A tryptophan on one helix of the target, a MarR family DNA-binding transcriptional regulator from Amycolatopsis, is the landmark of the site examined here. The binder is a 66-residue minibinder that meets this site with two helices.

Target sequence: MSSERTELVEEVLLRSRELSTETVMFHTAISETRGLSAVESKVLDYLARFGAQTPKDLARLSGLAPASVTAMIDRLERKGIVNREPHPDDRRKILIALDLQSIASAVHLWDHLVKGMYELCDRYTDDELRTVIGFVRAATALTHESTVKLTGPTNE

Starting binder sequence: SEKEQIKANFKAMYNFYKDLHEEWVDEVLENADDDDDEAYEKVREATEKFDKNWERLFEELEELLQ

Structure prediction before any mutation:
């Protein structure tokens, strides 16, 4: 491999690492701007990923005692971020679900990044964007596989 | 437009969580044998809940923006 090609590959690795860092920093800043604790953010992410959950499920996820879970749910409900809803299969049970207000209160925080990304992409042709998409998808899959090798089930 | 920006932002948020959900799906299925009915049912049920949750939020957003 030529020296010039080696330098290009090394730069790709460096810039990819920098982008990943900024992505993490952005999501952290979103949470901090919303005034959410680390546990509250974890719970909201879980609700976003898996839908409505019982308080028991949230206790298991958070590791909090039942009274602490109830206090957390009360705070999130007062902020308009979650709702208590009747469980469809057992009306004695409740479900905690994301409220639209949780999206509405956060959606504007994405304004600058989303608008900027559309404007950035306007500088490229469709073929150039397809190349970027192809690389990003392959790099994402490779990184995921590498993570699983480190943290997944032990293989003999 | 403002409305288009809000929808684009909503899509970005949805895609962020969809990616995290799919990582979990891949994890569950990678550790499952082809005939592990519980793993496949768990994934199907969780994905249905994910889809219903975001479909509801999208419908509510569309109503708000009318």

Every structure and outcome below reflects how a prediction model sees the interface, and none comes from an experiment. Each step applies one or more changes to the parent, the best binder so far, and is judged against it.

## Step 1: Ala8Arg

Ala8Arg is favored by the calculation and is carried forward. The alanine, on the binder's first helix, only grazes target Val114 and Tyr118, whereas the arginine lies against Tyr118. Its longer side chain probably bridges a gap that a methyl group cannot, and a positive charge suits an aromatic neighbor.

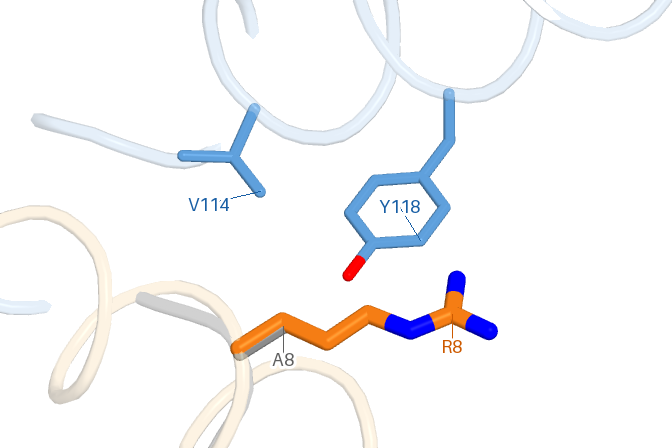
Ala8Arg beside target Val114 and Tyr118, with the old side chain in gray, the new one in orange and target residues in blue. The close-ups each come from a single predicted structure, whose polar contacts are dashed; the discussion ignores those that don't recur across predictions.

## Step 2: Leu57Val

The calculation strongly disfavors Leu57Val. In the parent, this second-helix leucine rests on target Leu100; with valine, the binder cannot be placed reliably, so there are no new contacts to compare. Valine's shorter reach and lower helix propensity are both possible causes.

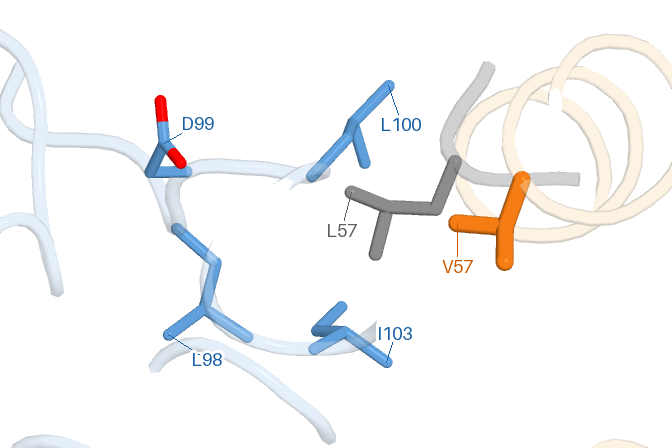
Leu57Val with target Leu98, Asp99, Leu100 and Ile103.

## Step 3: Asn31Thr

Asn31Thr makes no appreciable difference, and the parent stands. The first-helix asparagine merely brushes target Thr151, and the threonine has no consistent partner. The position seems too peripheral for this exchange to matter.

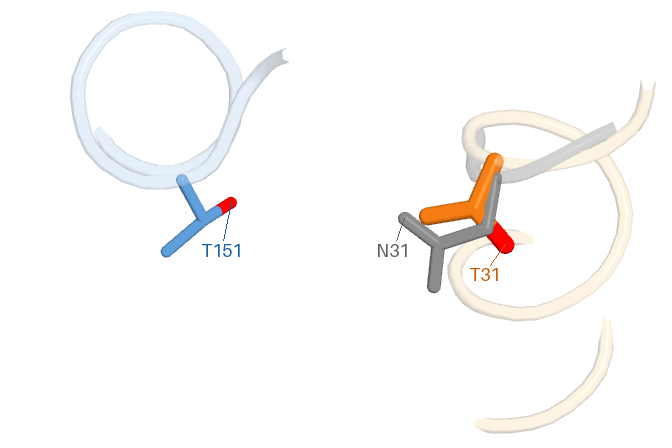
Asn31Thr and target Thr151.

## Step 4: Met13Ile

Met13Ile is favored and joins Arg8 in the parent. From the first helix, both side chains sit against target Ile103, Val107 and Trp110, while elsewhere binder Glu60 loses its contact with target Leu100. The contacts alone do not explain the gain, though the less flexible isoleucine may fill this hydrophobic patch at a lower cost in conformational freedom.

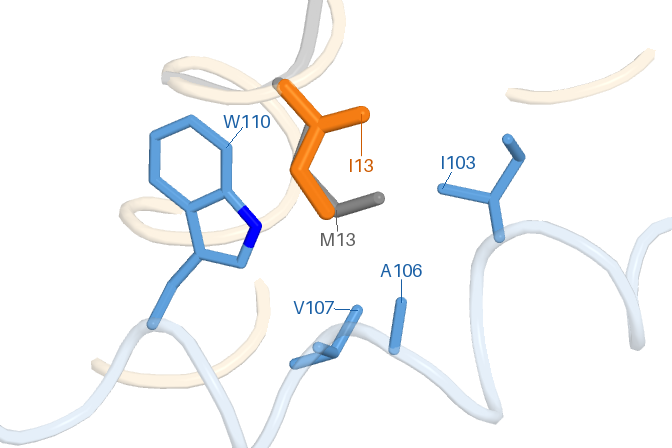
Met13Ile among target Ile103, Ala106, Val107 and Trp110.

## Step 5: Ile6Val + Arg8Phe + Tyr17Phe

Together, Ile6Val + Arg8Phe + Tyr17Phe are heavily disfavored, and none is kept. On the first helix, Val6 scarcely reaches target Val107, against which the isoleucine sat. Binder Phe8 gives up target Tyr118 and only skims Val114. Binder Phe17 lies against target Asp45, Ala48 and now Arg49, but lacks the hydroxyl that hydrogen bonded to Asp45.

Binder Ala12 also leaves target Trp110, while binder Glu60 regains target Leu100. Any of the losses could contribute, and this step cannot separate them.

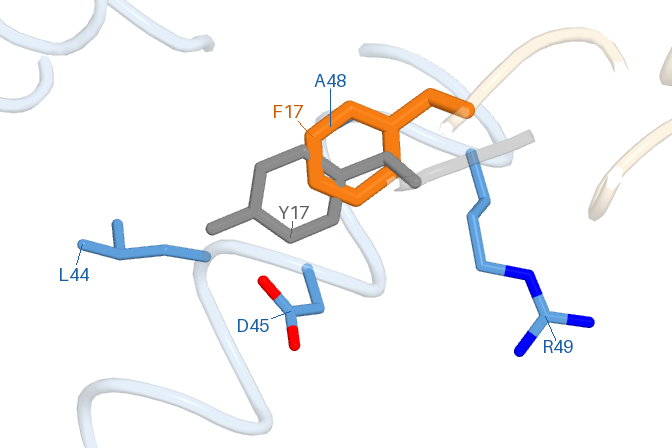
Tyr17Phe with target Leu44, Asp45, Ala48 and Arg49.

## Step 6: Phe10Met

Phe10Met is disfavored by the calculation. The first-helix phenylalanine spans target Leu100 and Ile103, but methionine retains only Ile103, and binder Ile6 slips off target Val107. Hydrophobic character alone appears insufficient: a broad, rigid ring probably covers this surface better than a slender chain.

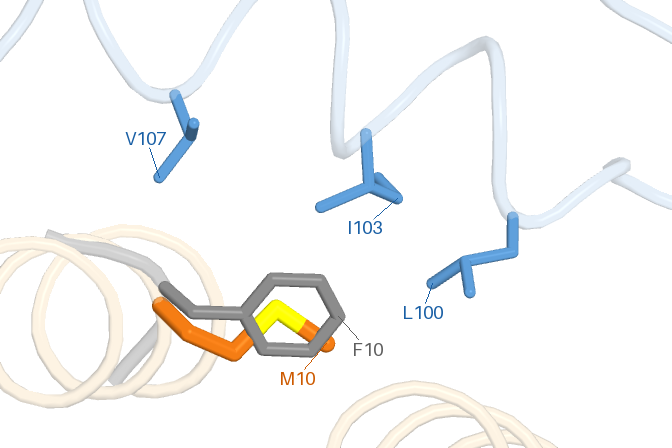
Phe10Met near target Leu100, Ile103 and Val107.

## Step 7: Phe10Gln

Phe10Gln is disfavored by a wide margin, so phenylalanine stays. Where the ring covered target Leu100 and Ile103, glutamine makes no lasting contact. Its neighbors rearrange: binder Ile13 loses target Ile103, binder Leu57 shifts from target Leu100 to Ile103, and binder Glu60 and Leu61 move onto Leu100. A polar amide is a poor match for aliphatic side chains, which may be why it fares worse than methionine.

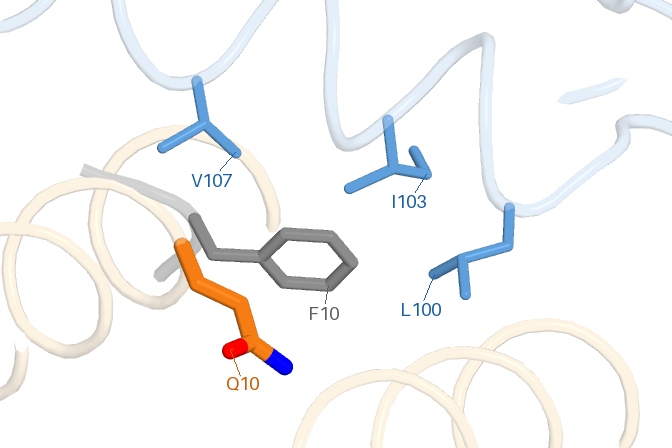
Phe10Gln with target Leu100, Ile103 and Val107.

## Step 8: Leu20Glu

The calculation disfavors Leu20Glu, and it is dropped. The first-helix leucine lies along target Arg49 and hydrogen bonds to it through the binder backbone. Glutamate keeps the packing but loses that bond, and no salt bridge appears despite the opposite charges. Binder Glu60 picks up target Leu100. The target arginine may serve here mainly as a packing surface, its aliphatic stem suiting leucine.

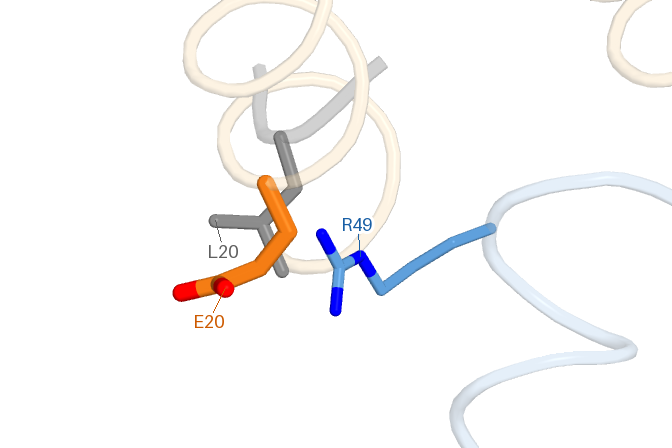
Leu20Glu beside target Arg49.

## Step 9: Arg8Met

Arg8Met is disfavored, leaving arginine in place. Both residues rest against target Tyr118, so no lost partner accounts for the result. Methionine offers length without charge, which suggests that the arginine's positive end group matters, perhaps through attraction to the aromatic ring.

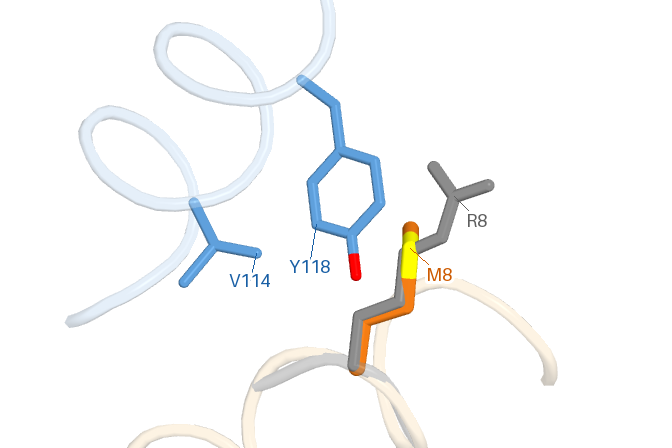
Arg8Met with target Val114 and Tyr118.

## Step 10: Ile6His

With Ile6His, the design is strongly disfavored. Histidine meets target Val107 as isoleucine did. Farther away, binder His21 loses its packing against target Phe50, while binder Phe50 gains target Ala48 and binder Glu60 gains target Leu100. A polar ring may fit the valine poorly and shift the binder, although these contacts do not clearly explain so large a penalty.

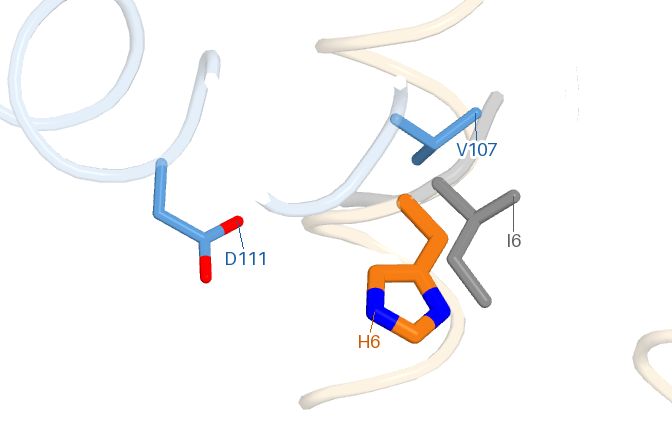
Ile6His near target Val107 and Asp111.

## Step 11: Phe16Tyr + Lys49Gly + Asn53Thr

The calculation favors Phe16Tyr + Lys49Gly + Asn53Thr, and all three enter the parent. On the first helix, Tyr16 sits against target His27 just as phenylalanine did. On the second, Gly49 keeps the lysine's marginal contact with target Phe50 and Gly51 but not Ala52. Binder Thr53 only brushes target Gly51 and Ala52, whereas the asparagine was seated on Gly51. Binder Trp54 also stops packing against target Ala48.

Since the contacts become lighter, they offer no evident reason for the gain, and no single change can be credited.

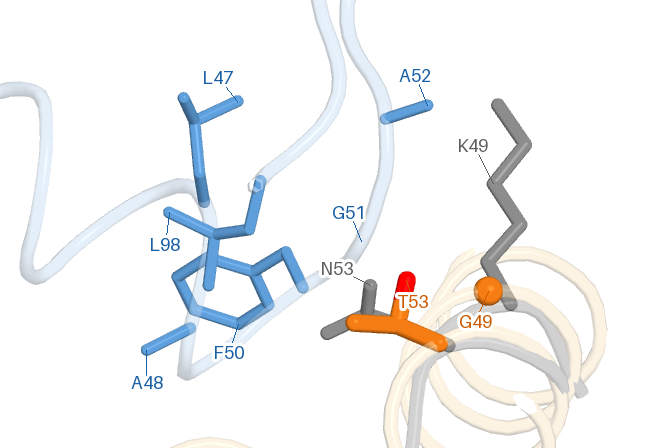
Asn53Thr and Lys49Gly with target Leu47, Ala48, Phe50, Gly51, Ala52 and Leu98.

## Step 12: Phe10Tyr

Phe10Tyr is disfavored and is not retained. Tyrosine preserves the contacts with target Leu100 and Ile103 and even extends to Val107. Its hydroxyl may be costly to place among these nonpolar side chains. With the methionine and glutamine results, this points to a preference for a side chain that is both aromatic and nonpolar.

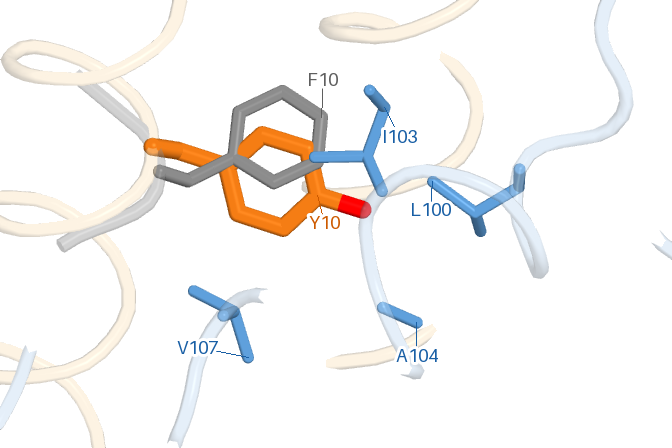
Phe10Tyr among target Leu100, Ile103, Ala104 and Val107.

## Step 13: Asp26Ser

The calculation is essentially indifferent to Asp26Ser, so aspartate remains. Either residue at this first-helix position makes only glancing contact with target His144, suggesting that the negative charge contributes little.

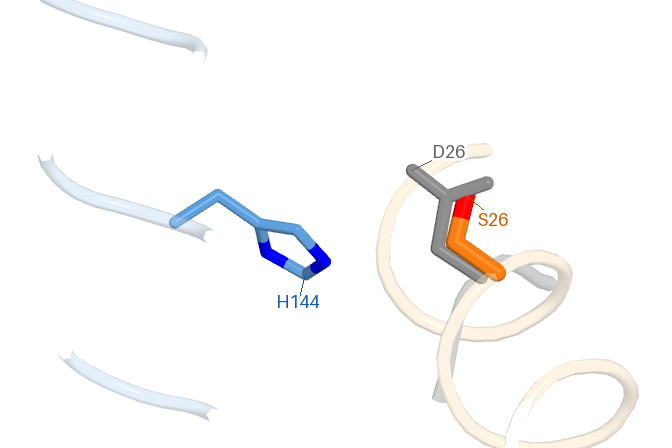
Asp26Ser and target His144.

## Step 14: Arg8Lys + Thr53His + Glu60Gln

The combination Arg8Lys + Thr53His + Glu60Gln is strongly disfavored and is discarded. Binder Lys8 stays against target Tyr118. On the second helix, faint contacts become firmer: His53 settles on target Gly51 and Leu98, and Gln60 on target Leu100. In addition, binder Arg56 forms a salt bridge with target Glu85, binder Trp54 packs against target Ala48 again, and the backbone of binder Leu20 hydrogen bonds to target Arg49.

These gains leave the outcome unexplained, and they show that a busier interface need not be predicted to bind better.

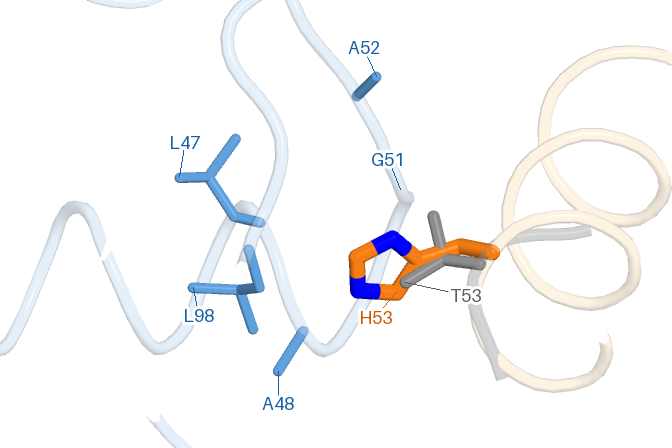
Thr53His with target Leu47, Ala48, Gly51, Ala52 and Leu98.

## Step 15: Asn9Tyr

Asn9Tyr is sharply disfavored by the calculation. The parent's first-helix asparagine hydrogen bonds to target Asp111 and the backbone of target Val107 while nestling among Val107, Trp110 and Val114. With tyrosine, no dependable arrangement of the complex emerges. The bulky ring probably can neither fit this space nor reproduce the small amide's hydrogen bonds.

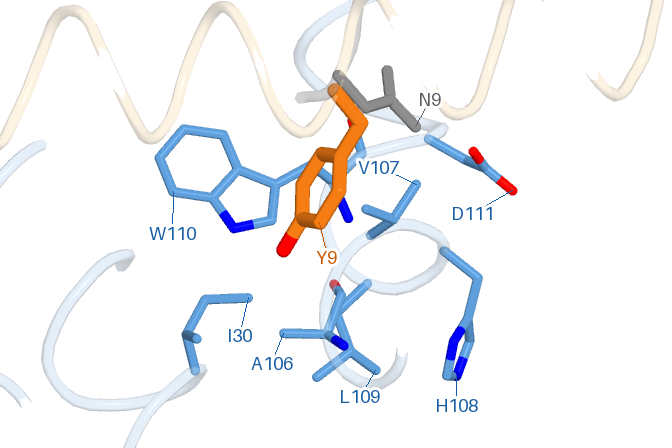
Asn9Tyr laid onto the parent's pose, with target Ile30 and Ala106 through Asp111.

## Step 16: Leu20Phe

Leu20Phe is disfavored, and leucine is kept. Both side chains lie against target Arg49, so the contacts do not reveal the cause. As glutamate also loses here, the position may prefer a nonpolar side chain of leucine's size and shape.

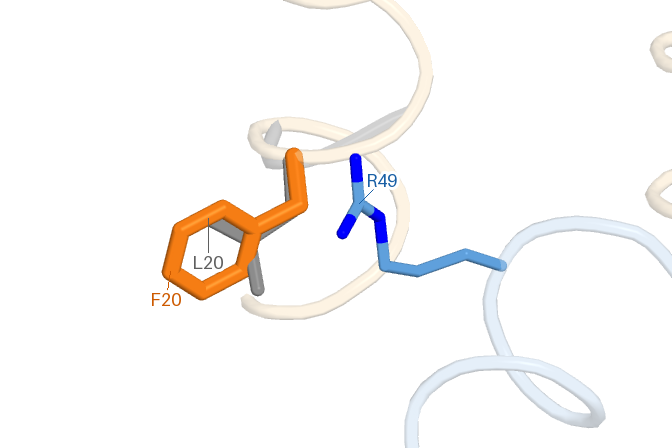
Leu20Phe beside target Arg49.

## Step 17: Arg8Lys

On its own, Arg8Lys comes out about level with the parent, which keeps its arginine. Lysine maintains the contact with target Tyr118. Given that alanine and methionine both trail arginine, a long, positively charged side chain appears to be what counts. The penalty in step 14 therefore probably arises from Thr53His, Glu60Gln or the changes acting together.

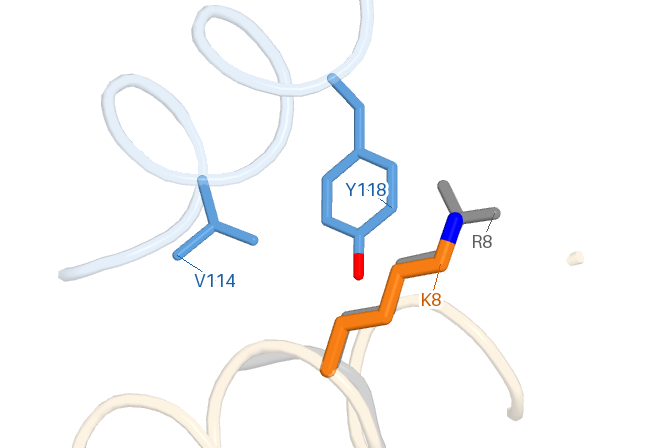
Arg8Lys with target Val114 and Tyr118.

## The final design

The best design is the one from step 11, carrying Ala8Arg + Met13Ile + Phe16Tyr + Lys49Gly + Asn53Thr. The calculation strongly favors it over the starting binder and predicts its interface with confidence.

Final binder sequence: SEKEQIKRNFKAIYNYYKDLHEEWVDEVLENADDDDDEAYEKVREATEGFDKTWERLFEELEELLQ

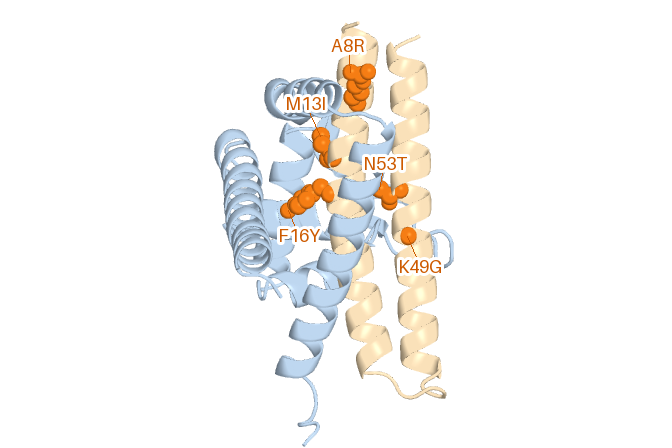
The whole final complex, with the target in pale blue, the binder in pale orange and side chains that differ from the start as orange spheres.

## What the target wants from a binder

The predictions favor a first helix that lays nonpolar side chains along target Leu100, Ile103, Val107 and Trp110: isoleucine at binder positions 6 and 13, and phenylalanine at 10. Amid these, binder Asn9 supplies a compact amide that hydrogen bonds to target Asp111 and the Val107 backbone. Beside target Tyr118, binder position 8 does best with a long, positively charged residue, either arginine or lysine. On the second helix, leucine is preferred to valine at position 57, against target Leu100.

Farther along the site, the predictions favor leucine at binder position 20, against target Arg49. The modelled interface also includes binder Tyr16 against target His27 and a hydrogen bond from binder Tyr17 to target Asp45, although neither position is varied alone. Binder His21, Trp54 and Arg56 hydrogen bond to the backbone of target Arg49, Ala48 and Leu98, respectively, and their importance is untested.

On the binder, the predictions argue against polar groups at positions 6 and 10, a flexible chain in place of the ring at 10, a bulky ring at 9, an uncharged residue at 8, a shorter side chain at 57, and an acidic or aromatic residue at 20. Peripheral positions 26 and 31 tolerate the small polar replacements tried, with no predicted gain in binding.